# Side-chain changes in a minibinder against a guanylate kinase-like protein

The target was a guanylate kinase-like domain-containing protein from Micromonosporaceae.

Target sequence: MLLLAGTSEAGKSSAGEYLATLGARRIKIRTILVRLSSGRETHHEGVQTREGFEYGEFIARLLESGGGEGPLAIESFIDVALADRVKQAWPARCAIMFITAPLPVRVRRLAEASGISAAAAQRVIRSKDERKRVNEQLSTWRVVTDYWIDNSADIVTFRTRVREAYESLQTTAGGTQP

Starting minibinder: MSREEMIEILSFLLRRLGVSPRVRRRFAREAPYMDDRQLRQLLRYLFIAESDDDDDGGDAGEEVDRFFQEFFDAISQ

The predicted pose of the binder on its target:
Amino acid sequence: MLLLAGTSEAGKSSAGEYLATLGARRIKIRTILVRLSSGRETHHEGVQTREGFEYGEFIARLLESGGGEGPLAIESFIDVALADRVKQAWPARCAIMFITAPLPVRVRRLAEASGISAAAAQRVIRSKDERKRVNEQLSTWRVVTDYWIDNSADIVTFRTRVREAYESLQTTAGGTQP
Amino acid sequence: MSREEMIEILSFLLRRLGVSPRVRRRFAREAPYMDDRQLRQLLRYLFIAESDDDDDGGDAGEEVDRFFQEFFDAISQ
């Protein structure tokens, strides 16, 4: 199972789309979080970090979702403690993939793709990163991440790195067989 | 933040959320006449509604679309 995280506008959705073409089943973390609320309205990113969050119940709901075809890719973790806890408690191979790029690269790409100014793109990206407390957790993300993916080069390089991580996770689970 | 930049960001967020072309066109017409307080309130709202990876099927866009229809109806007259 791959747990996806990263900085805002760095290519997490592009990675998830590519993993799906490789056979991974994409699950939005919000789908699991809604099931935990049991009628309480918890539709925001802040749910992952709220006081009294039950890691064991989250993991149990995630295990229920694992019964489909293909390996899972969970998009996306905001709270590093939750991602690390899931990795430690998962009964099979589980790895964290953190997708990032330098801020100037993310700003340029967003501005070009969306037709907005670089100043506007920078404000959007900084606001999203601040709301998700990405920079506060960055040193911990570096410690717990299994696949640190820098998306500052071309799309082919990025996809190659994502594919290599996915294949590494799959082959080590099978071990060596004739 | 300038008025021009606020309007630029708001227009971008409406497109990202998949808000209807009708609401987006009306926003373009009304935005020059909104005061800075209104623009800042809308920015706060849209940043909360928008997520880094999209939510589970983009239902936020429908909710935002209805919000703006009601908002514009309230300032019409």
């Amino acid at each position: 199972m791959l747990l996806l995280a990263g900085t805002s506008e760095a290519g997490k959705s592009s990675a998830g789309e590519y993993l799906a073409t490789l056979g991974a089943r994409r699950i939005k973390i919000r789908t699991i979080l809604v099931r935990l609320s049991s009628g309480r309205e918890t539709h925001h990113e802040g749910v992952q970090t709220r006081e009294g969050f039950e890691y064991g119940e989250f993991i149990a709901r995630l295990l229920e979702s694992g019964g489909g075809e293909g390996p899972l890719a969970i998009e996306s973790f905001i709270d590093v403690a939750l991602a690390d806890r899931v990795k430690q408690a998962w009964p099979a191979r589980c790895a964290i993939m953190f997708i990032t790029a330098p801020l100037p690269v993310r700003v340029r790409r967003l501005a070009e793709a969306s037709g907005i100014s670089a100043a506007a793109a920078q404000r959007v990206i900084r606001s999203k990163d601040e709301r998700k407390r990405v920079n506060e957790q960055l040193s911990t993300w570096r410690v717990v991440t299994d696949y640190w993916i820098d998306n500052s080069a071309d799309i082919v390089t990025f996809r190659t790195r994502v594919r290599e991580a996915y294949e590494s996770l799959q082959t080590t689970a099978g071990g060596t067989q004739p | 933040m300038s008025r021009e930049e606020m309007i630029e960001i708001l227009s971008f967020l409406l497109r990202r959320l998949g808000v209807s072309p009708r609401v987006r066109r009306r926003f373009a017409r009304e935005a020059p006449y909104m005061d800075d307080r209104q623009l800042r309130q809308l920015l706060r709202y849209l940043f909360i509604a928008e997520s880094d990876d999209d939510d589970d099927g983009g239902d936020a866009g429908e909710e935002v679309d209805r919000f703006f229809q009601e908002f514009f109806d309230a300032i019409s007259q």

All structures and binding outcomes reported here were computed, and none was measured.

## Glu8→Gln

With the starting design as the template, Glu8→Gln in the binder's first helix was predicted to diminish binding. Glu8 had rested against target Ile116 and Ala120 and hydrogen-bonded to both the backbone and side chain of Ser117. Gln retained only the Ile116 contact and the backbone bond, and binder Glu5 lost its packing against target Arg123. The charged carboxylate was probably the better acceptor for this loop.

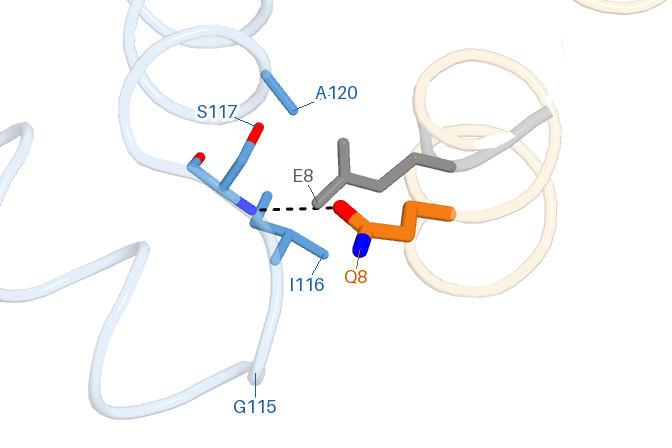
Glu8→Gln beside target Ile116, Ser117 and Ala120, with the old side chain gray, the new one orange and target residues blue. Each close-up shows one of several predicted models, with close polar atoms joined by dashes; the text counts only contacts that most of the models share.

## Ile48→Asp

Ile48→Asp, in the third helix, was predicted to boost binding. Ile48 had only grazed target His44, whereas Asp formed a salt bridge with target Arg131, and binder Phe47 gained packing against target Lys128 and Arg131. In this template, exchanging an underused hydrophobic group for a complementary charge plausibly steadied the helix. The variant became the template.

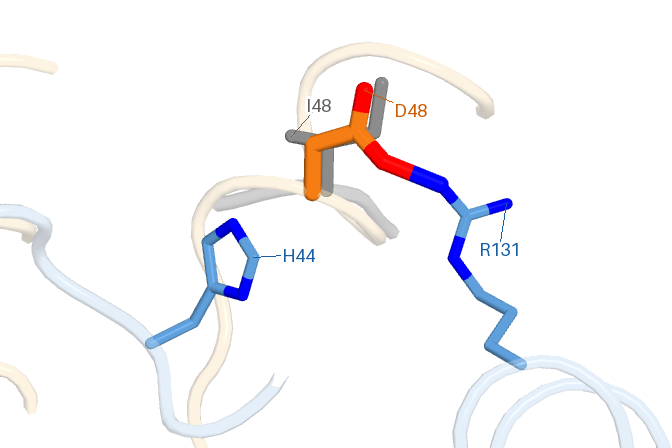
Ile48→Asp with target His44 and Arg131.

## Phe12→Leu/Arg44→Met/Asp48→Thr/Ala49→Lys

These four changes scored far below the template. Phe12 had filled a largely hydrophobic patch of target Leu110, Ser114, Ile116 and Val124, of which Leu reached only Ser114. Thr48 gave up the salt bridge to target Arg131, while Met44 and Lys49 made little or no contact. Either the emptied patch or the lost charge pair could have contributed.

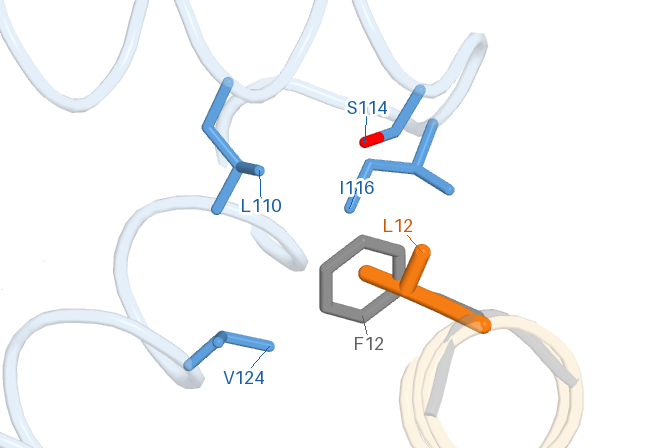
Phe12→Leu with target Leu110, Ser114, Ile116 and Val124.

## Phe12→Leu/Arg15→Ala/Ala49→Ile/Asp54→Ser

The calculation strongly disfavored this combination. Leu12 again reached only target Ser114, and Ala15 lost the hydrogen bond from Arg15 to that residue's backbone. Ile49 and Ser54 remained peripheral. Two large declines sharing Phe12→Leu suggested that the patch needed the broad aromatic ring, although that change was not tested alone.

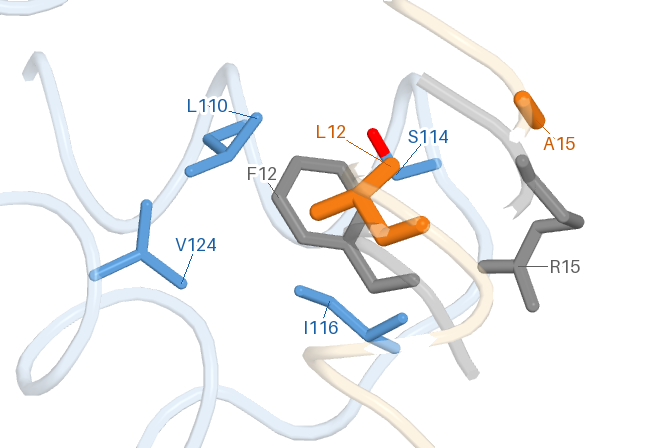
Phe12→Leu/Arg15→Ala with target Leu110, Ser114, Ile116 and Val124.

## Phe47→Leu

Phe47→Leu scored below the template. The ring had lain across target Val124, Ser127, Lys128 and Arg131, a helical face where the long basic side chains offer nonpolar stems. Leu only skimmed this face, and binder Asp53 lost its salt bridge to target Lys12. In this pose, the smaller side chain apparently covered too little surface.

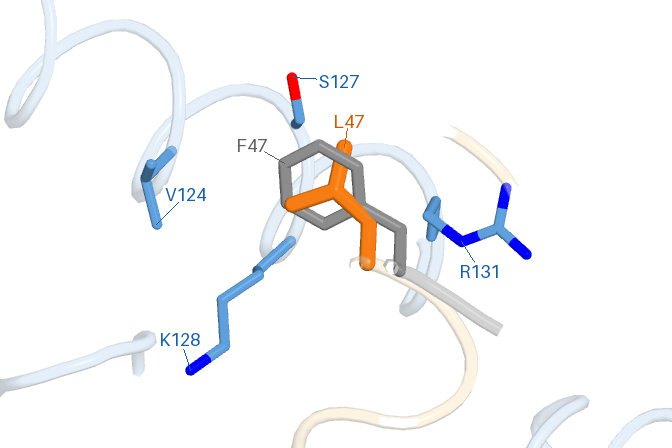
Phe47→Leu with target Val124, Ser127, Lys128 and Arg131.

## Met1→Arg

Met1→Arg left predicted binding essentially unchanged. Met1 had leaned against target Arg123, which the new Arg hardly reached. This contact at the end of the chain seemed to contribute little.

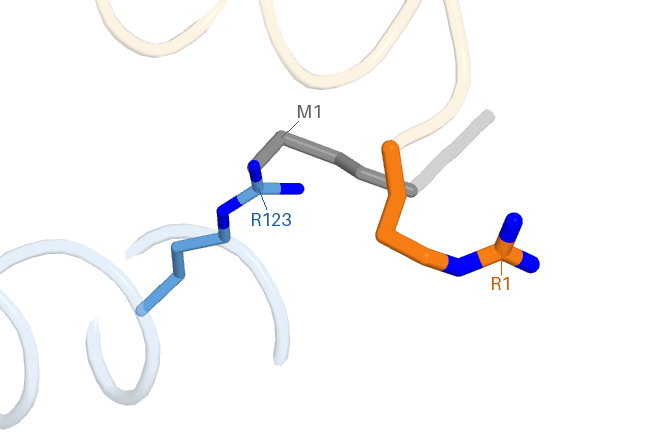
Met1→Arg with target Arg123.

## Met1→Lys/Ser51→Asp/Asp52→Asn/Glu63→Phe

This set was predicted to diminish binding sharply. Asp52 had formed salt bridges with target Lys12 and Lys132 and hydrogen bonds with Glu45 and Ser76. Neutral Asn lost all of these, and Asp51 made only glancing contacts. Lys1 put a positive charge beside target Arg123, while Phe63 met target Glu41. Losing the polar network without a replacement was a plausible cause, but was not isolated.

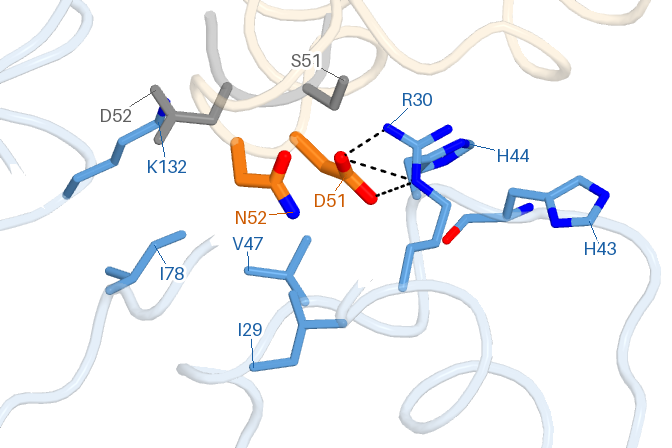
Ser51→Asp/Asp52→Asn with target Ile29, Arg30, Ile78 and Lys132.

## Ile9→Leu

Ile9→Leu scored far below the template. Ile9 had fitted against target Ala120, Arg123 and Val124, and Leu no longer reached Val124. In the third helix, binder Phe47 lost packing against target Lys128, while binder Glu50 gained it. Because Ile and Leu are isomers, the decline pointed to a requirement for shape beyond hydrophobicity alone.

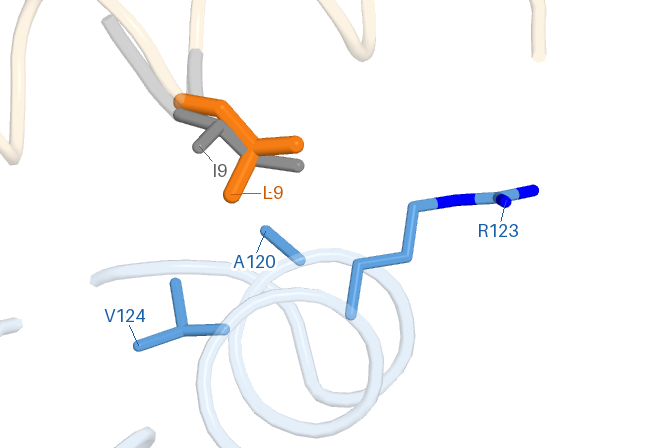
Ile9→Leu with target Ala120, Arg123 and Val124.

## Arg44→Asp/Phe47→Leu/Ser51→Ala/Asp52→Leu

Together, these changes were predicted to boost binding, and the pose shifted. Asp44 formed a salt bridge with target Arg131, where Arg44 had offered a like charge. Leu47 settled against target Ser127 and Arg131, Ala51 against Lys128, and Leu52 against Glu45.

The acidic stretch of the binder also changed partners. Asp55 now paired with target Lys12 and Lys132 and bonded to Ser76, much as Asp52 had, while binder Asp54 paired with target Lys128. This rearrangement may explain why the loss of Asp52 was tolerated, as was Phe47→Leu, which had been disfavored alone. No single change could be credited, and all four entered the template.

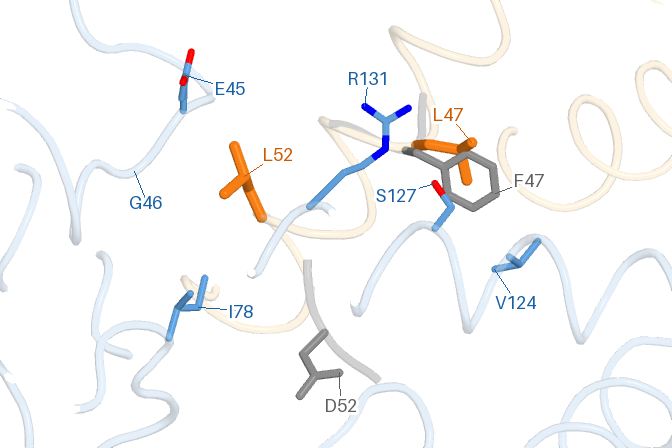
Phe47→Leu/Asp52→Leu with target Glu45, Ile78, Ser127 and Arg131, with the old binder laid onto the new pose.

## Tyr45→Gln/Leu52→His/Asp56→Val/Glu63→His

This variant scored about level with the new template. Gln45 and His63 both lost contact with target His44, and His52 lay against target Ile78 and Arg131 instead of Glu45. Val56 traded a hydrogen bond to target Gln48 for nonpolar contact with Ile29 and Leu33, while keeping its backbone bond to Arg30. The gains and losses may have cancelled, or each may have been small.

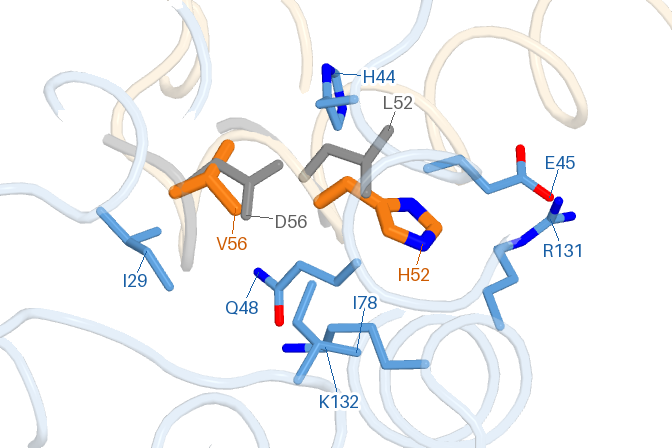
Leu52→His/Asp56→Val with target Ile29, Glu45, Gln48, Ile78 and Arg131.

## Leu52→Met

The calculation was indifferent to Leu52→Met. The flexible Met side chain contacted target Gly46 and Arg131 in place of Glu45, suggesting that this position had room for several arrangements.

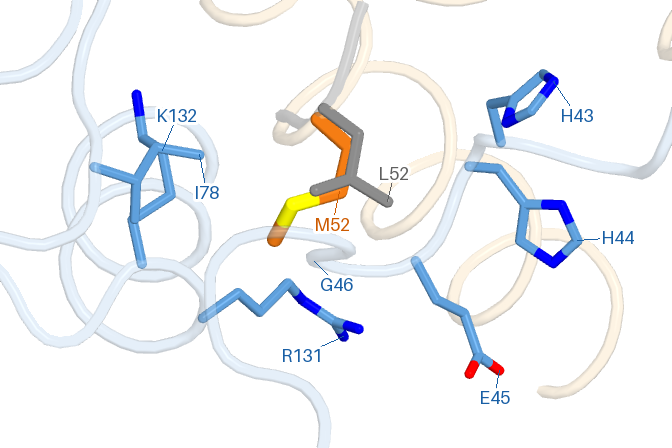
Leu52→Met with target Glu45, Gly46 and Arg131.

## Glu5→Tyr/Glu50→Lys/Asp55→Asn/Asp56→Leu

These changes were strongly disfavored, and the binder could not be placed reliably, so no new contacts could be read. In the template, Glu5 had paired with target Arg123, Glu50 with Lys128, and Asp55 with Lys12 and Lys132, while Asp56 had bonded to target Arg30 and Gln48. Removing these acids and adding a Lys probably spoiled the charge match with a basic surface.

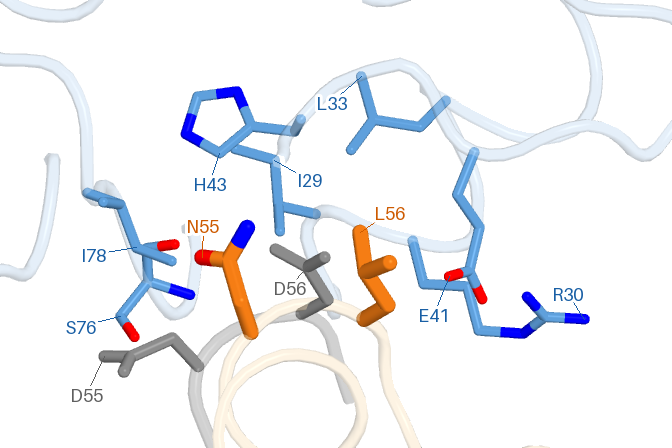
Asp55→Asn/Asp56→Leu with target Ile29, Arg30, Ser76 and Ile78.

## Asp56→Ala

Asp56→Ala made no appreciable difference to predicted binding. Ala lost the hydrogen bond to target Gln48 but rested against Arg30 and preserved the backbone-to-backbone bond with it. As with Val56, the carboxylate appeared dispensable, since a main-chain bond does not require a particular side chain.

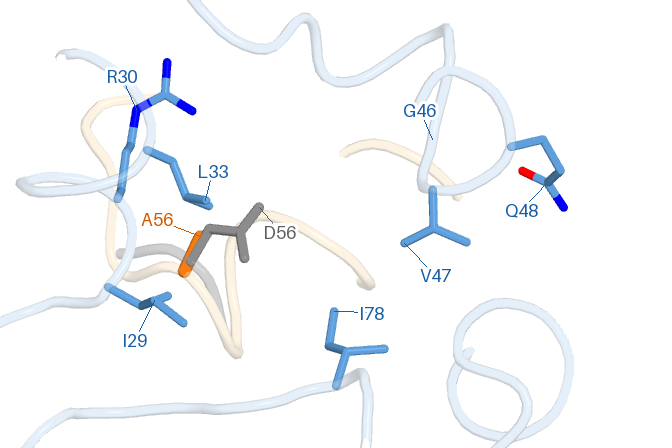
Asp56→Ala with target Arg30 and Gln48.

## Leu52→Ile

Leu52→Ile scored on a par with the template. Ile contacted His43 and Val47 in the target loop where Leu had met Glu45. Unlike binder position 9, this site did not appear to distinguish the isomers.

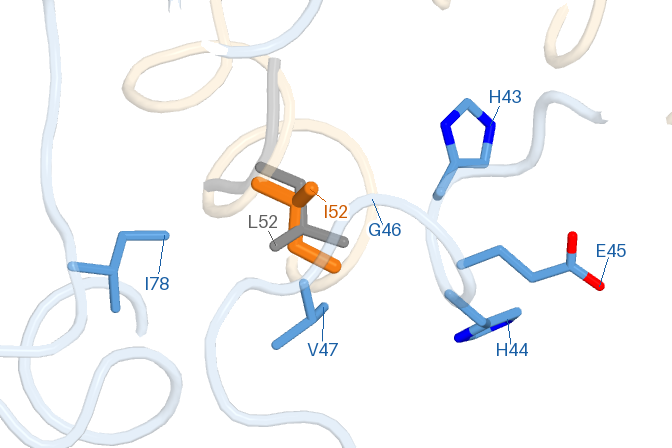
Leu52→Ile with target His43, Glu45 and Val47.

## Tyr45→Phe

Tyr45→Phe was neither favored nor disfavored. Without the hydroxyl, the ring lost its contact with target His44, while binder Ala51 gained packing against target Arg131 and binder Asp54 a salt bridge with target Lys132. The His44 contact was apparently minor or easily offset.

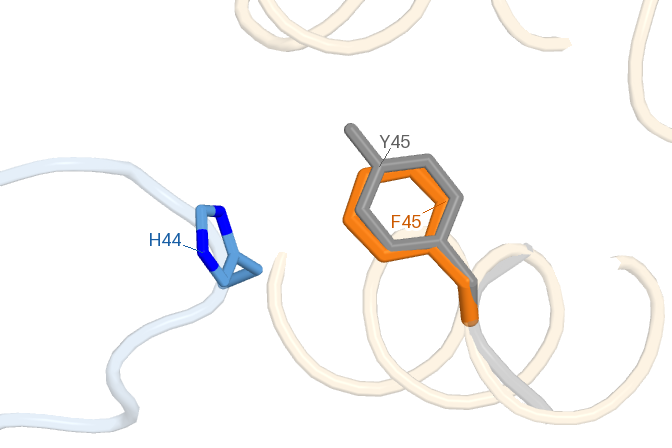
Tyr45→Phe with target His44.

## Asp48→Pro

Predicted binding held steady with Asp48→Pro. Pro still lay against target Arg131, but the salt bridges to it from binder positions 48 and 44 both disappeared, as did its contact with binder Leu47. The contacts did not explain this tolerance, particularly for a residue that often disrupts helices. The charge that had helped in the earlier pose was evidently not essential in this one.

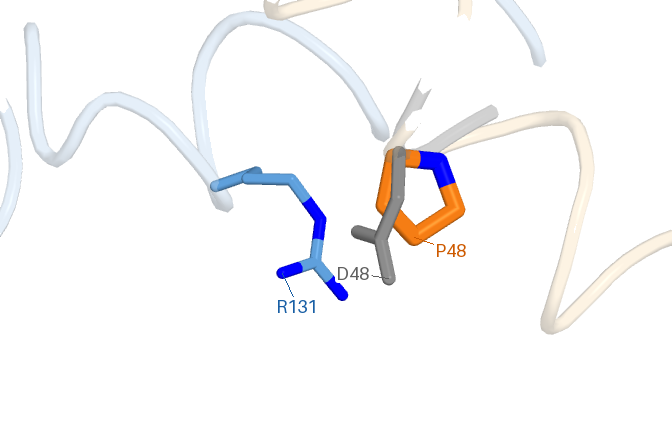
Asp48→Pro with target Arg131.

## Arg16→Lys/Ala49→Lys/Ala51→Gly/Asp55→Glu

This combination was predicted to diminish binding. Lys16 kept the salt bridge to target Glu9, and Glu55 reproduced the contacts of Asp55 with target Lys12, Ser76, Ile78 and Lys132. Gly51, however, lost the packing against target Lys128, Lys49 found no partner, and binder Tyr45 left target His44. Reduced packing and the low helix propensity of Gly offered a possible explanation, though none of the changes was tested separately.

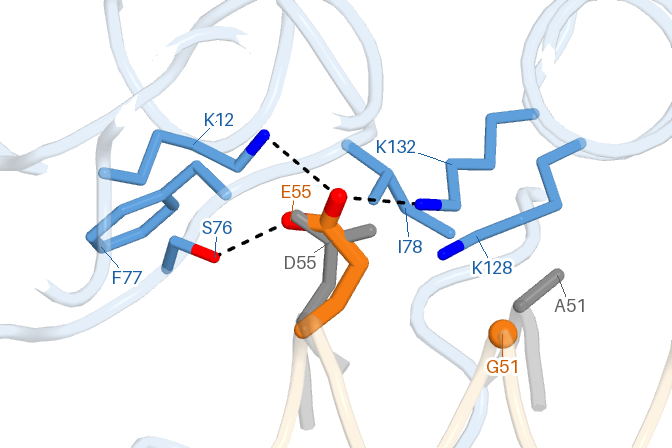
Ala51→Gly/Asp55→Glu with target Lys12, Ser76, Lys128 and Lys132.

## Ile9→Ala/Leu47→Tyr/Ala49→Ser/Ala60→Gln

These changes scored far below the template and yielded no dependable model of the complex. Ala9 removed most of the side chain that had fitted against target Ala120, Arg123 and Val124, and Tyr47 added bulk where Leu had met target Ser127 and Arg131. Binder Ala49 and Ala60 had been marginal to the interface. The sensitivity seen with Ile9→Leu made position 9 a likely contributor, but the others could not be excluded.

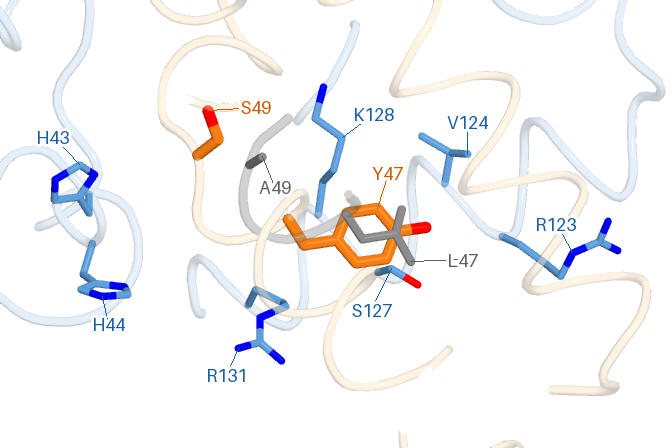
Leu47→Tyr/Ala49→Ser with target His44, Ser127, Lys128 and Arg131.

## Overall design and the target's preferences

The best design carried Arg44→Asp/Phe47→Leu/Ile48→Asp/Ser51→Ala/Asp52→Leu. It scored far above the starting design, and its interface was predicted with confidence.

Final sequence: MSREEMIEILSFLLRRLGVSPRVRRRFAREAPYMDDRQLRQLLDYLLDAEALDDDDGGDAGEEVDRFFQEFFDAISQ

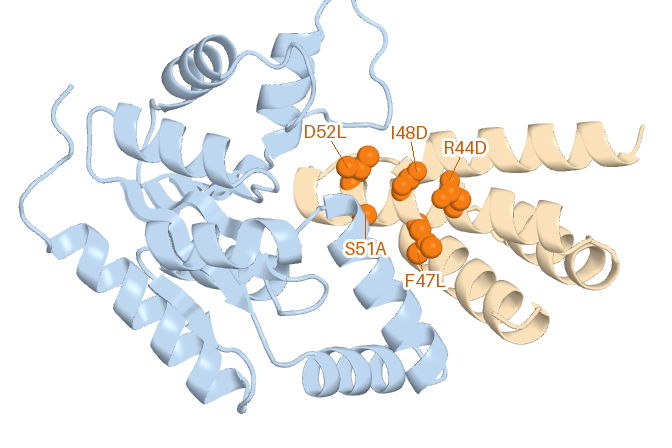
The final complex, with the target pale blue, the binder pale orange and side chains that differ from the start as orange spheres.

In the binder's first helix, the predictions favored a close nonpolar fit around target Val124, with Ile at position 9 and, on less direct evidence, Phe at position 12. Glu was preferred to Gln at position 8, facing target Ser117. Binder Glu5, Arg15 and Arg16 supplied surrounding polar contacts whose individual value remained untested.

In the third helix, the predictions favored acidic side chains facing the target's basic residues. Binder Glu50 and Asp54 paired with target Lys128, and binder Asp55 with target Lys12 and Lys132. Binder Asp44 and Asp48 met target Arg131, although those salt bridges proved dispensable in the final pose. Binder Leu47 and Ala51 provided compact packing, with Leu47 favored only as part of the combination that shifted the pose. Binder positions 1, 45, 52 and 56 tolerated substitution, position 52 once the pose had shifted.

The calculations argued against reshaping Ile9, shrinking Phe12, or removing several acidic groups that face the target's Lys and Arg residues unless other acids take over their contacts.